The surface that the binder covers on this target, a GYD domain-containing protein from a Chloroflexota bacterium, is mostly helical, with adjoining loops. The binder is a nanobody (VHH) of 122 residues. All structures and binding effects here are computed, and however plausible they seem, none has been measured.

Target sequence: MAYFLIQATYKPESWANQIEDPRSVEDRIRPAIQALGGRLDSAYYAFGEADVVAIAEFPSNDSAGAFSVMVTAAGAVKSVKTTPLMTVNEGMEMMKKAGKSAGKYKAPLSAQKVTSG

Starting nanobody: QVQLAESGGGLVQAGGSLRLSCAASGRTISNFVLGWFRQAPGKERDFVAGIVGAEDFTYYADSVKGRFTITRDNYKNTLYLQMDSLKPEDTAVYYCKGVKLSSRDGGVYEVWGQGTLVTVSS

The two are predicted to dock like this:
């Protein structure tokens, strides 16, 4: 099981329909996540660039990708972005691995060359 | 409206095989996300396998990967689970599930079958 950040933006018609028949976003998405072997961890409305932000576990990148395709194909959202996440422990192991390789890779000023963005 | 009915459960010895069927009635299941779940006595209902999309993209729980195969036949409106190399821990009531997302609001229409018992003896 791996964690994924899911961000979705609704079409205006979908918002209009949701106002007429309000339902929990969790109830909307949990059964579809479960059908793909996933587990919904948390979900929030976000009134910025994304409309819904959720964290879910999926067995693989393939199952998380299938959720994104399914949501897009249903036609209620304009977009969905799915970002694989690392646990803190996984990030620590990644950093240890990078540290072992850093002495062999001479990256003179890579961090100083990154301006912004 | 869609109704799901499972069949093919029974008693089988360890190492054996079974094929479960989930017949859909009412409407076609070609645009549904479909899956198999199982519930052992005293346990929660667990994901087994899922199938989605026109190209039948499939997923499996780690515990069944390589032993179970999910397929569907859109002409027969039926979902299948081929279970090979069965183990005693595979003993459970097996349920099929269909999910369709609404284009209106992203909501979910969810339907479950009644379940079929699979017993794997040692």
């Amino acid at each position: 099981m791996a964690y994924f950040l899911i961000q979705a933006t609704y079409k205006p018609e979908s918002w209009a329909n949701q106002i007429e028949d309000p339902r929990s976003v969790e109830d909307r998405i949990r059964p579809a996540i479960q059908a793909l072997g996933g587990r919904l961890d948390s979900a929030y409305y976000a009134f910025g660039e994304a409309d819904v932000v959720a964290i879910a576990e999926f067995p693989s990148n393939d199952s998380a990708g299938a959720f994104s395709v399914m949501v897009t194909a249903a036609g209620a959202v304009k977009s969905v972005k799915t970002t694989p996440l690392m646990t803190v422990n996984e990030g620590m192991e990644m950093m240890k691995k990078a540290g072992k390789s850093a002495g062999k890779y001479k990256a003179p000023l890579s961090a100083q060359k990154v301006t912004s963005g | 409206q869609v109704q799901l009915a499972e069949s093919g459960g029974g008693l089988v010895q360890a190492g054996g095989s079974l094929r479960l069927s989930c017949a859909a009635s009412g409407r076609t299941i070609s645009n549904f996300v479909l899956g198999w779940f199982r519930q052992a006595p005293g346990k929660e209902r667990d994901f087994v396998a899922g199938i989605v999309g026109a190209e039948d993209f499939t997923y499996y729980a780690d515990s069944v990967k390589g032993r179970f195969t999910i397929t569907r036949d859109n002409y027969k409106n039926t979902l299948y689970l081929q279970m090979d190399s069965l183990k005693p821990e595979d003993t459970a009531v097996y349920y099929c599930k269909g999910v369709k997302l609404s284009s209106r609001d992203g909501g979910v229409y969810e339907v479950w079958g009644q379940g079929t018992l699979v017993t794997v003896s040692s």

Numbering is sequential along each chain and follows no antibody scheme. Every swap is in the binder, and each candidate is compared with the parent, the best design so far. The starting nanobody cannot be placed reliably on the target.

The first candidate carries S103Y, replacing a CDR3 serine with no assignable contacts. The predicted binding outcome, relative to the parent, is a loss. The tyrosine variant also lacks a reliable placement, so contacts offer no explanation.

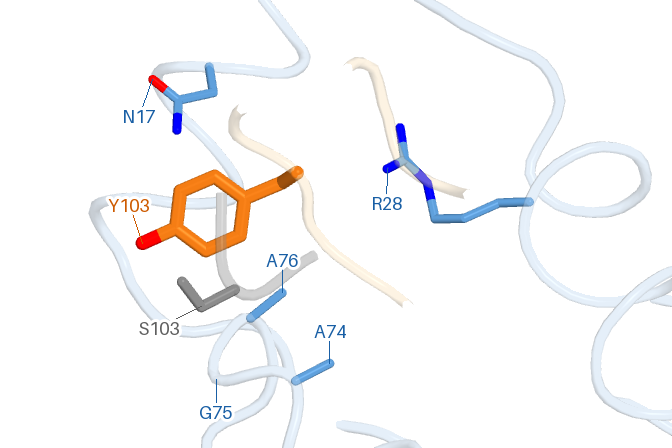
S103Y near target N17, R28 and A74 to A76, with the old side chain in gray, the new one in orange and target residues in blue. In every panel, a dashed line is a polar contact in that particular model; the text goes by what most predictions agree on, which may be fewer bonds.

L101V shortens a CDR3 leucine whose partners are unknown. Under this swap, predicted affinity goes down. The binding mode stays uncertain, and lost hydrophobic reach is only a possible cause.

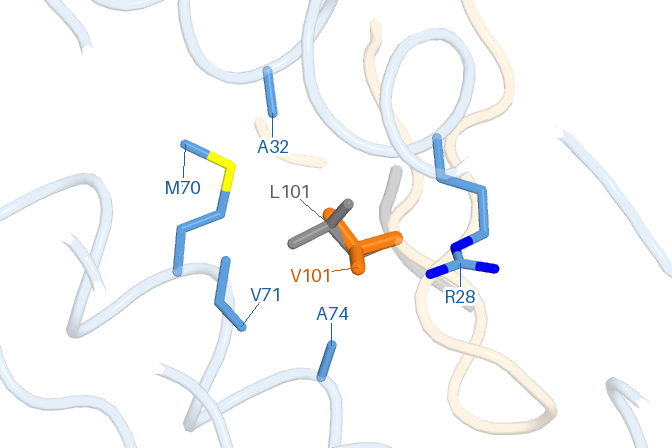
L101V with target R28, A32, M70, V71 and A74.

D105R reverses the charge of a CDR3 aspartate, also without known partners. It weakens modelled binding. No dependable complex emerges to show what the arginine faces.

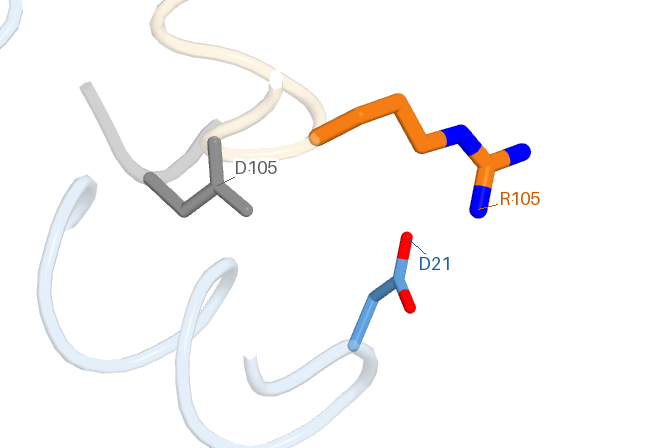
D105R with target D21.

S102I+D105M makes two polar CDR3 residues hydrophobic, neither having defined contacts. The computed outcome is a loss. The added nonpolar surface yields no settled interface, and the two effects cannot be separated.

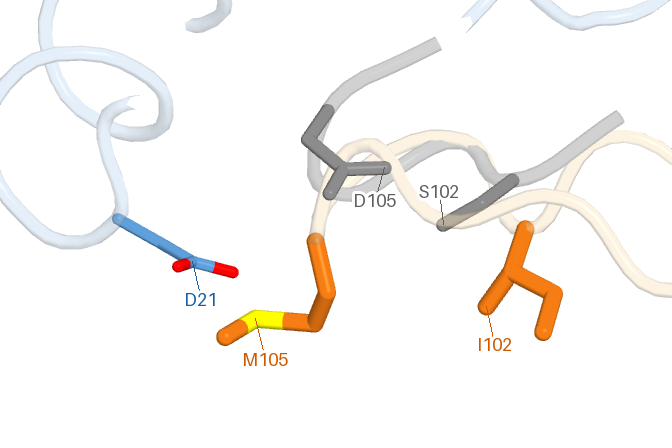
S102I+D105M with target D21.

G106Q+E110F replaces a glycine and a glutamate in the same unplaced loop. Expected affinity goes down. The orientation remains unresolved, leaving the cause open.

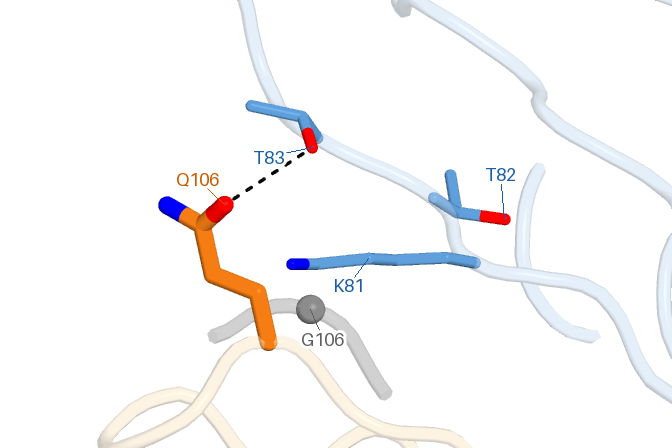
G106Q with target K81, T82 and T83.

G107F puts an aromatic ring on a CDR3 glycine with no established neighbors. It weakens predicted binding. The loop may need glycine's flexibility, but there is no trustworthy structure to check.

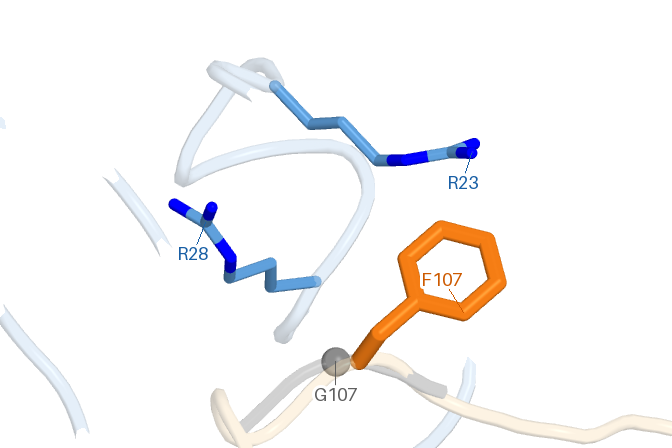
G107F with target R23 and R28.

G106A+V108I adds one carbon to each of two CDR3 residues whose contacts are undetermined. The modelled outcome against the parent is a loss. Docking is still ambiguous, and either enlargement could be responsible.

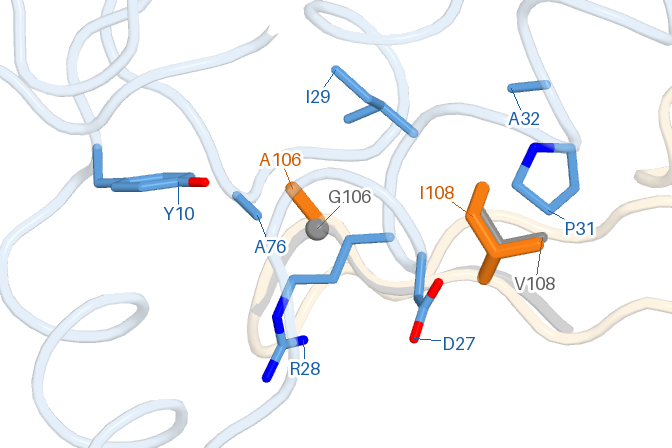
G106A+V108I with target residues including D27, R28, P31 and A32.

V99I lengthens a valine near the start of CDR3, again with no known partner. Computed affinity goes down. No firm contacts appear to account for the drop.

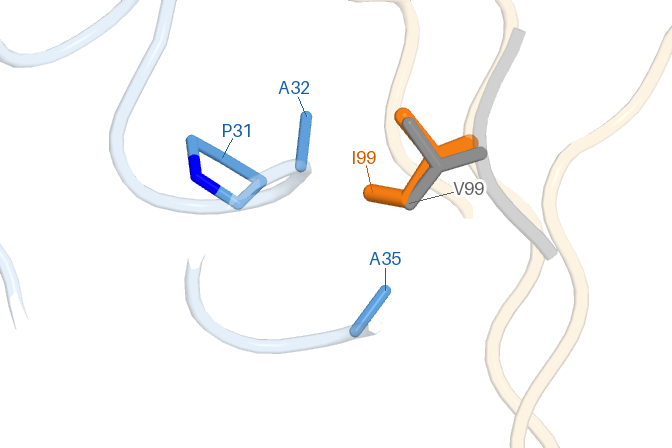
V99I with target P31, A32 and A35.

S103A+V108A reduces two CDR3 residues without assigned contacts to alanine. It greatly strengthens predicted binding, and this candidate becomes the parent. The nanobody now has a defined position. Its A103 grazes target A74, G75 and A76, while its A108 rests on target P31 and uses its backbone to hydrogen-bond with R23 and with the backbone of R28. Small side chains probably let the loop come close enough for these main-chain bonds, although neither swap can be credited alone.

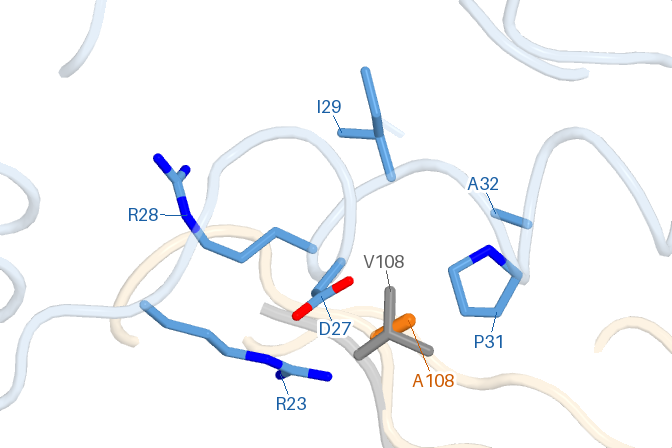
V108A with target R23, D27, R28, I29, P31 and A32.

R104E+D105L changes two polar CDR3 residues. In the parent, R104 lies against target N17, bonds to it through its own backbone and forms a salt bridge with E20. Binder D105 contacts target Q18 and R28, with a backbone hydrogen bond to the latter. The predicted outcome is a large loss, and the defined placement disappears. Plausibly, glutamate is repelled by target E20, leucine suits the polar surroundings of R28 poorly, or both.

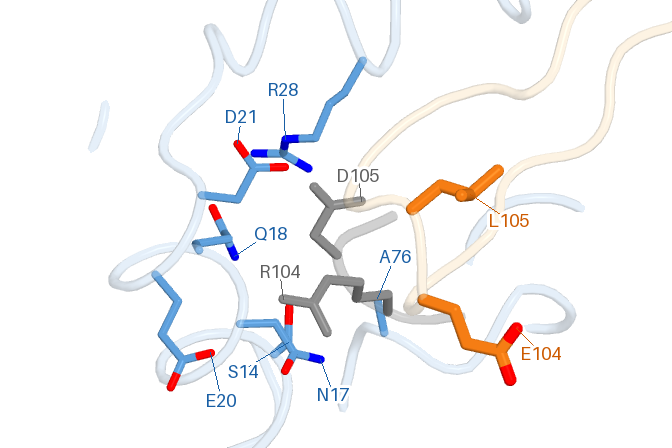
R104E+D105L with target residues including N17, Q18, E20 and R28.

Y59K replaces a CDR2 tyrosine that lies against target L36, D62 and S63 and hydrogen-bonds to the backbone of D62. Modelled affinity goes down sharply, and the complex is no longer reliably defined. Although lysine could in principle pair with D62, the site appears to need tyrosine's particular combination of flat ring and hydroxyl.

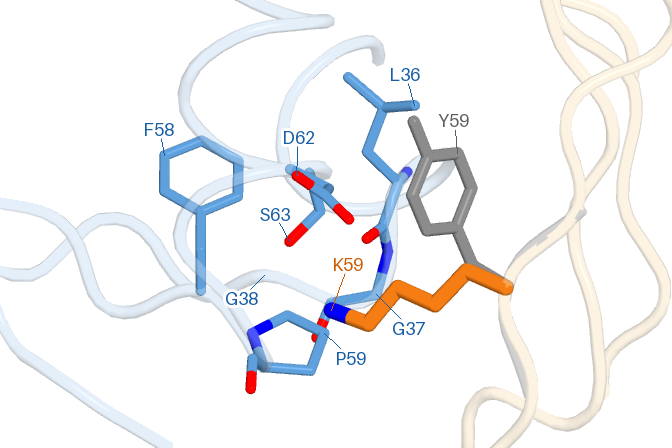
Y59K, laid onto the parent's pose, with target residues including L36, D62 and S63.

V33N+Y59W alters that tyrosine together with a CDR1 valine that sits on target A35, L36 and M70. The pair greatly weakens computed binding. Of the valine's partners, N33 keeps only M70. W59 touches target L36, S63 and A66 and bonds to the backbone of L36, but loses D62, while binder L101 gains target A74. A polar amide on a hydrophobic patch and the loss of tyrosine's bond are both plausible costs, which the new contacts do not offset.

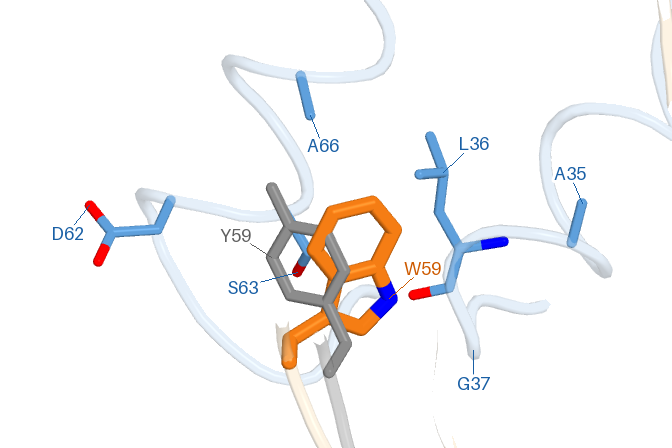
Y59W with target A35, L36, G37, D62, S63 and A66.

E55G removes a CDR2 glutamate that makes no persistent contact with the target. The expected binding outcome is a gain, and the swap is carried forward. The glycine makes no lasting contact either, but binder V99 now reaches target M70. The benefit is presumably indirect, perhaps through loop flexibility or reduced negative charge.

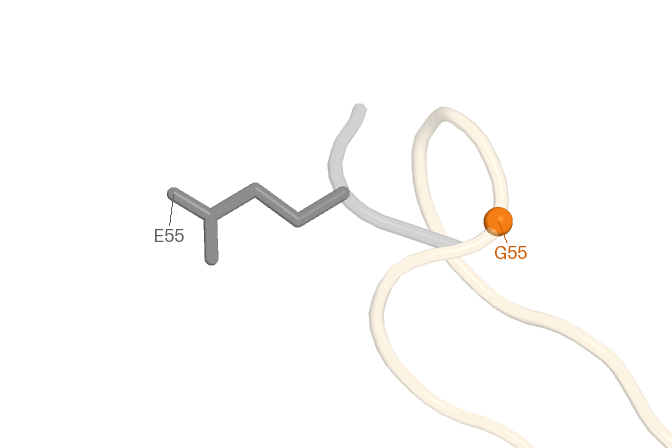
E55G, with no target residue close enough to be drawn.

N31G+V52Y replaces a CDR1 asparagine that has no stable contact and a CDR2 valine that only brushes target L36. Predicted affinity goes up, and both swaps enter the parent. Binder G31 remains without a steady partner, Y52 settles against target M70, and binder V99 gives up target A35 and M70. An aromatic ring on methionine is a favorable pairing and may explain the gain, though a contribution from the glycine cannot be excluded.

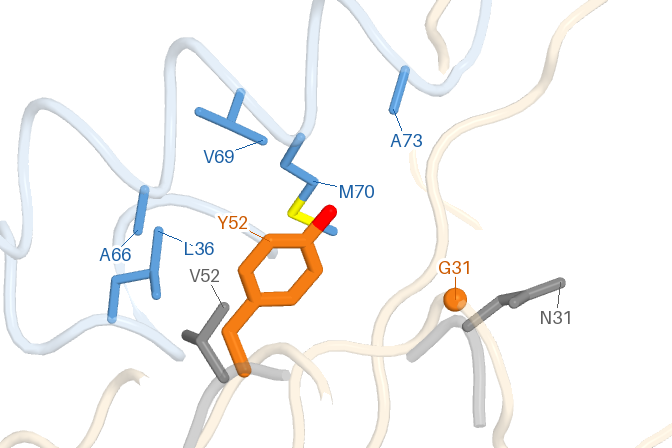
N31G+V52Y with target L36, A66, V69, M70 and A73.

R104Y replaces the CDR3 arginine that contacts target N17, hydrogen-bonds to it through both backbone and side chain, and pairs with E20. It leaves modelled binding essentially unchanged, and the parent is retained. Tyrosine keeps the backbone bond and lies against target N17 and D21. The salt bridge therefore seems dispensable, at least when ring packing takes its place.

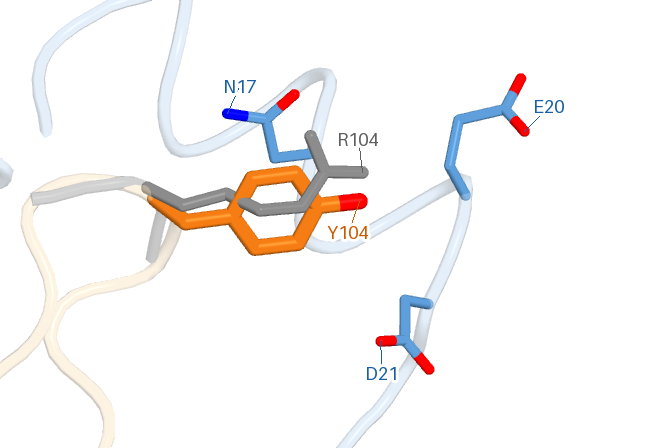
R104Y with target N17, E20 and D21.

G106K adds a long, charged side chain to a CDR3 glycine that lightly touches target R28 and A76. The computed outcome is a large loss, with no dependable placement left. Crowding, repulsion from nearby target arginines or a backbone shape that requires glycine could each be the cause. The earlier candidates with glutamine or alanine here are consistent with a preference for glycine, though both included a second swap.

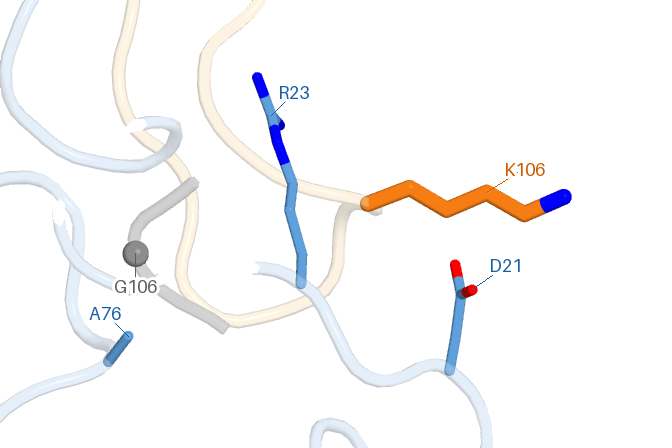
G106K, laid onto the parent's pose, with target D21, R23 and A76.

K100I+L101M changes a CDR3 lysine that skims target M70 and a leucine seated among target A32, M70 and V71. Expected affinity goes down. I100 still only skims M70, and M101 keeps M70 but loses A32 and V71. Elsewhere, binder V99 regains target A35 and binder D105 loses target Q18. Leucine probably fills this hydrophobic spot better, in line with the earlier result for L101V, but K100I may share the cost.

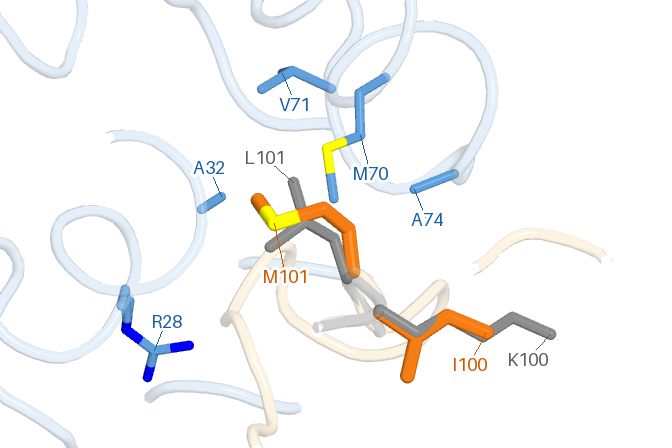
K100I+L101M with target R28, A32, M70, V71 and A74.

A103G+A108D replaces two CDR3 alanines, the first lightly touching target A74 to A76, the second resting on target P31 with backbone bonds to R23 and R28. The pair greatly weakens predicted binding, and the nanobody can no longer be placed with confidence. Aspartate may be too bulky and polar for the close approach at P31, and glycine may loosen the loop, but their shares are unknown.

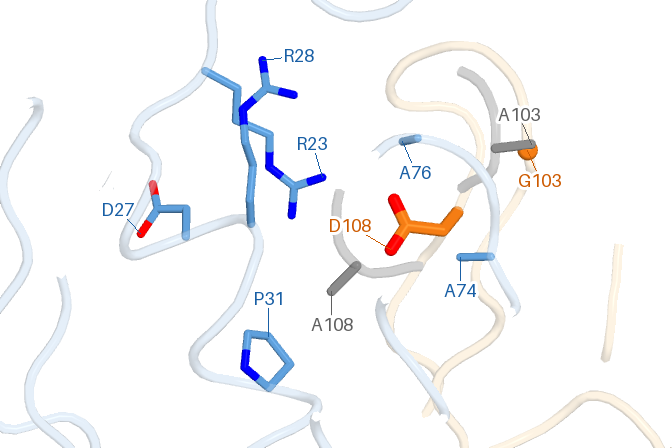
A103G+A108D, laid onto the parent's pose, with target R23, D27, R28, P31, A74 and A76.

The best design overall is N31G+V52Y+E55G+S103A+V108A. It is predicted to bind far better than the starting nanobody, and its modelled interface is of moderate confidence.

Final nanobody: QVQLAESGGGLVQAGGSLRLSCAASGRTISGFVLGWFRQAPGKERDFVAGIYGAGDFTYYADSVKGRFTITRDNYKNTLYLQMDSLKPEDTAVYYCKGVKLSARDGGAYEVWGQGTLVTVSS

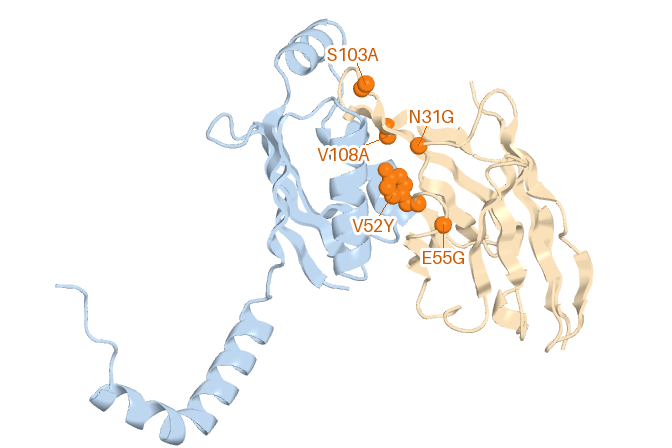
The whole final complex, with the target in pale blue, the binder in pale orange and side chains that differ from the start as orange spheres.

The predictions favor a binder that covers two neighboring regions. The first is the hydrophobic patch around target A32, A35, L36, M70 and V71, which is met by nonpolar and aromatic side chains: binder V33, Y52, V99 and L101, with framework F37 and F47. At its edge, beside target L36, D62 and S63, tyrosine is preferred at binder position 59.

The second region runs from target N17 to P31 and appears to call for close backbone approach and polar complementarity. Binder A108 supplies main-chain bonds to target R23 and R28, and binder D105 forms a salt bridge with R28. Target P31 is flanked by binder K97, V99, A108 and E110, with K97 also bonding to its backbone. The models favor alanines at binder positions 103 and 108 and glycine at 106, and accept arginine or tyrosine at 104. Glycine is also favored at 55, outside the contact surface.

The predictions disfavor lysine at binder position 59 or 106 and a shorter side chain at 101. With less certainty, because these swaps come in pairs, they also argue against a polar residue at 33, tryptophan at 59, methionine at 101, an acid at 104 or 108, and a hydrophobic replacement for D105.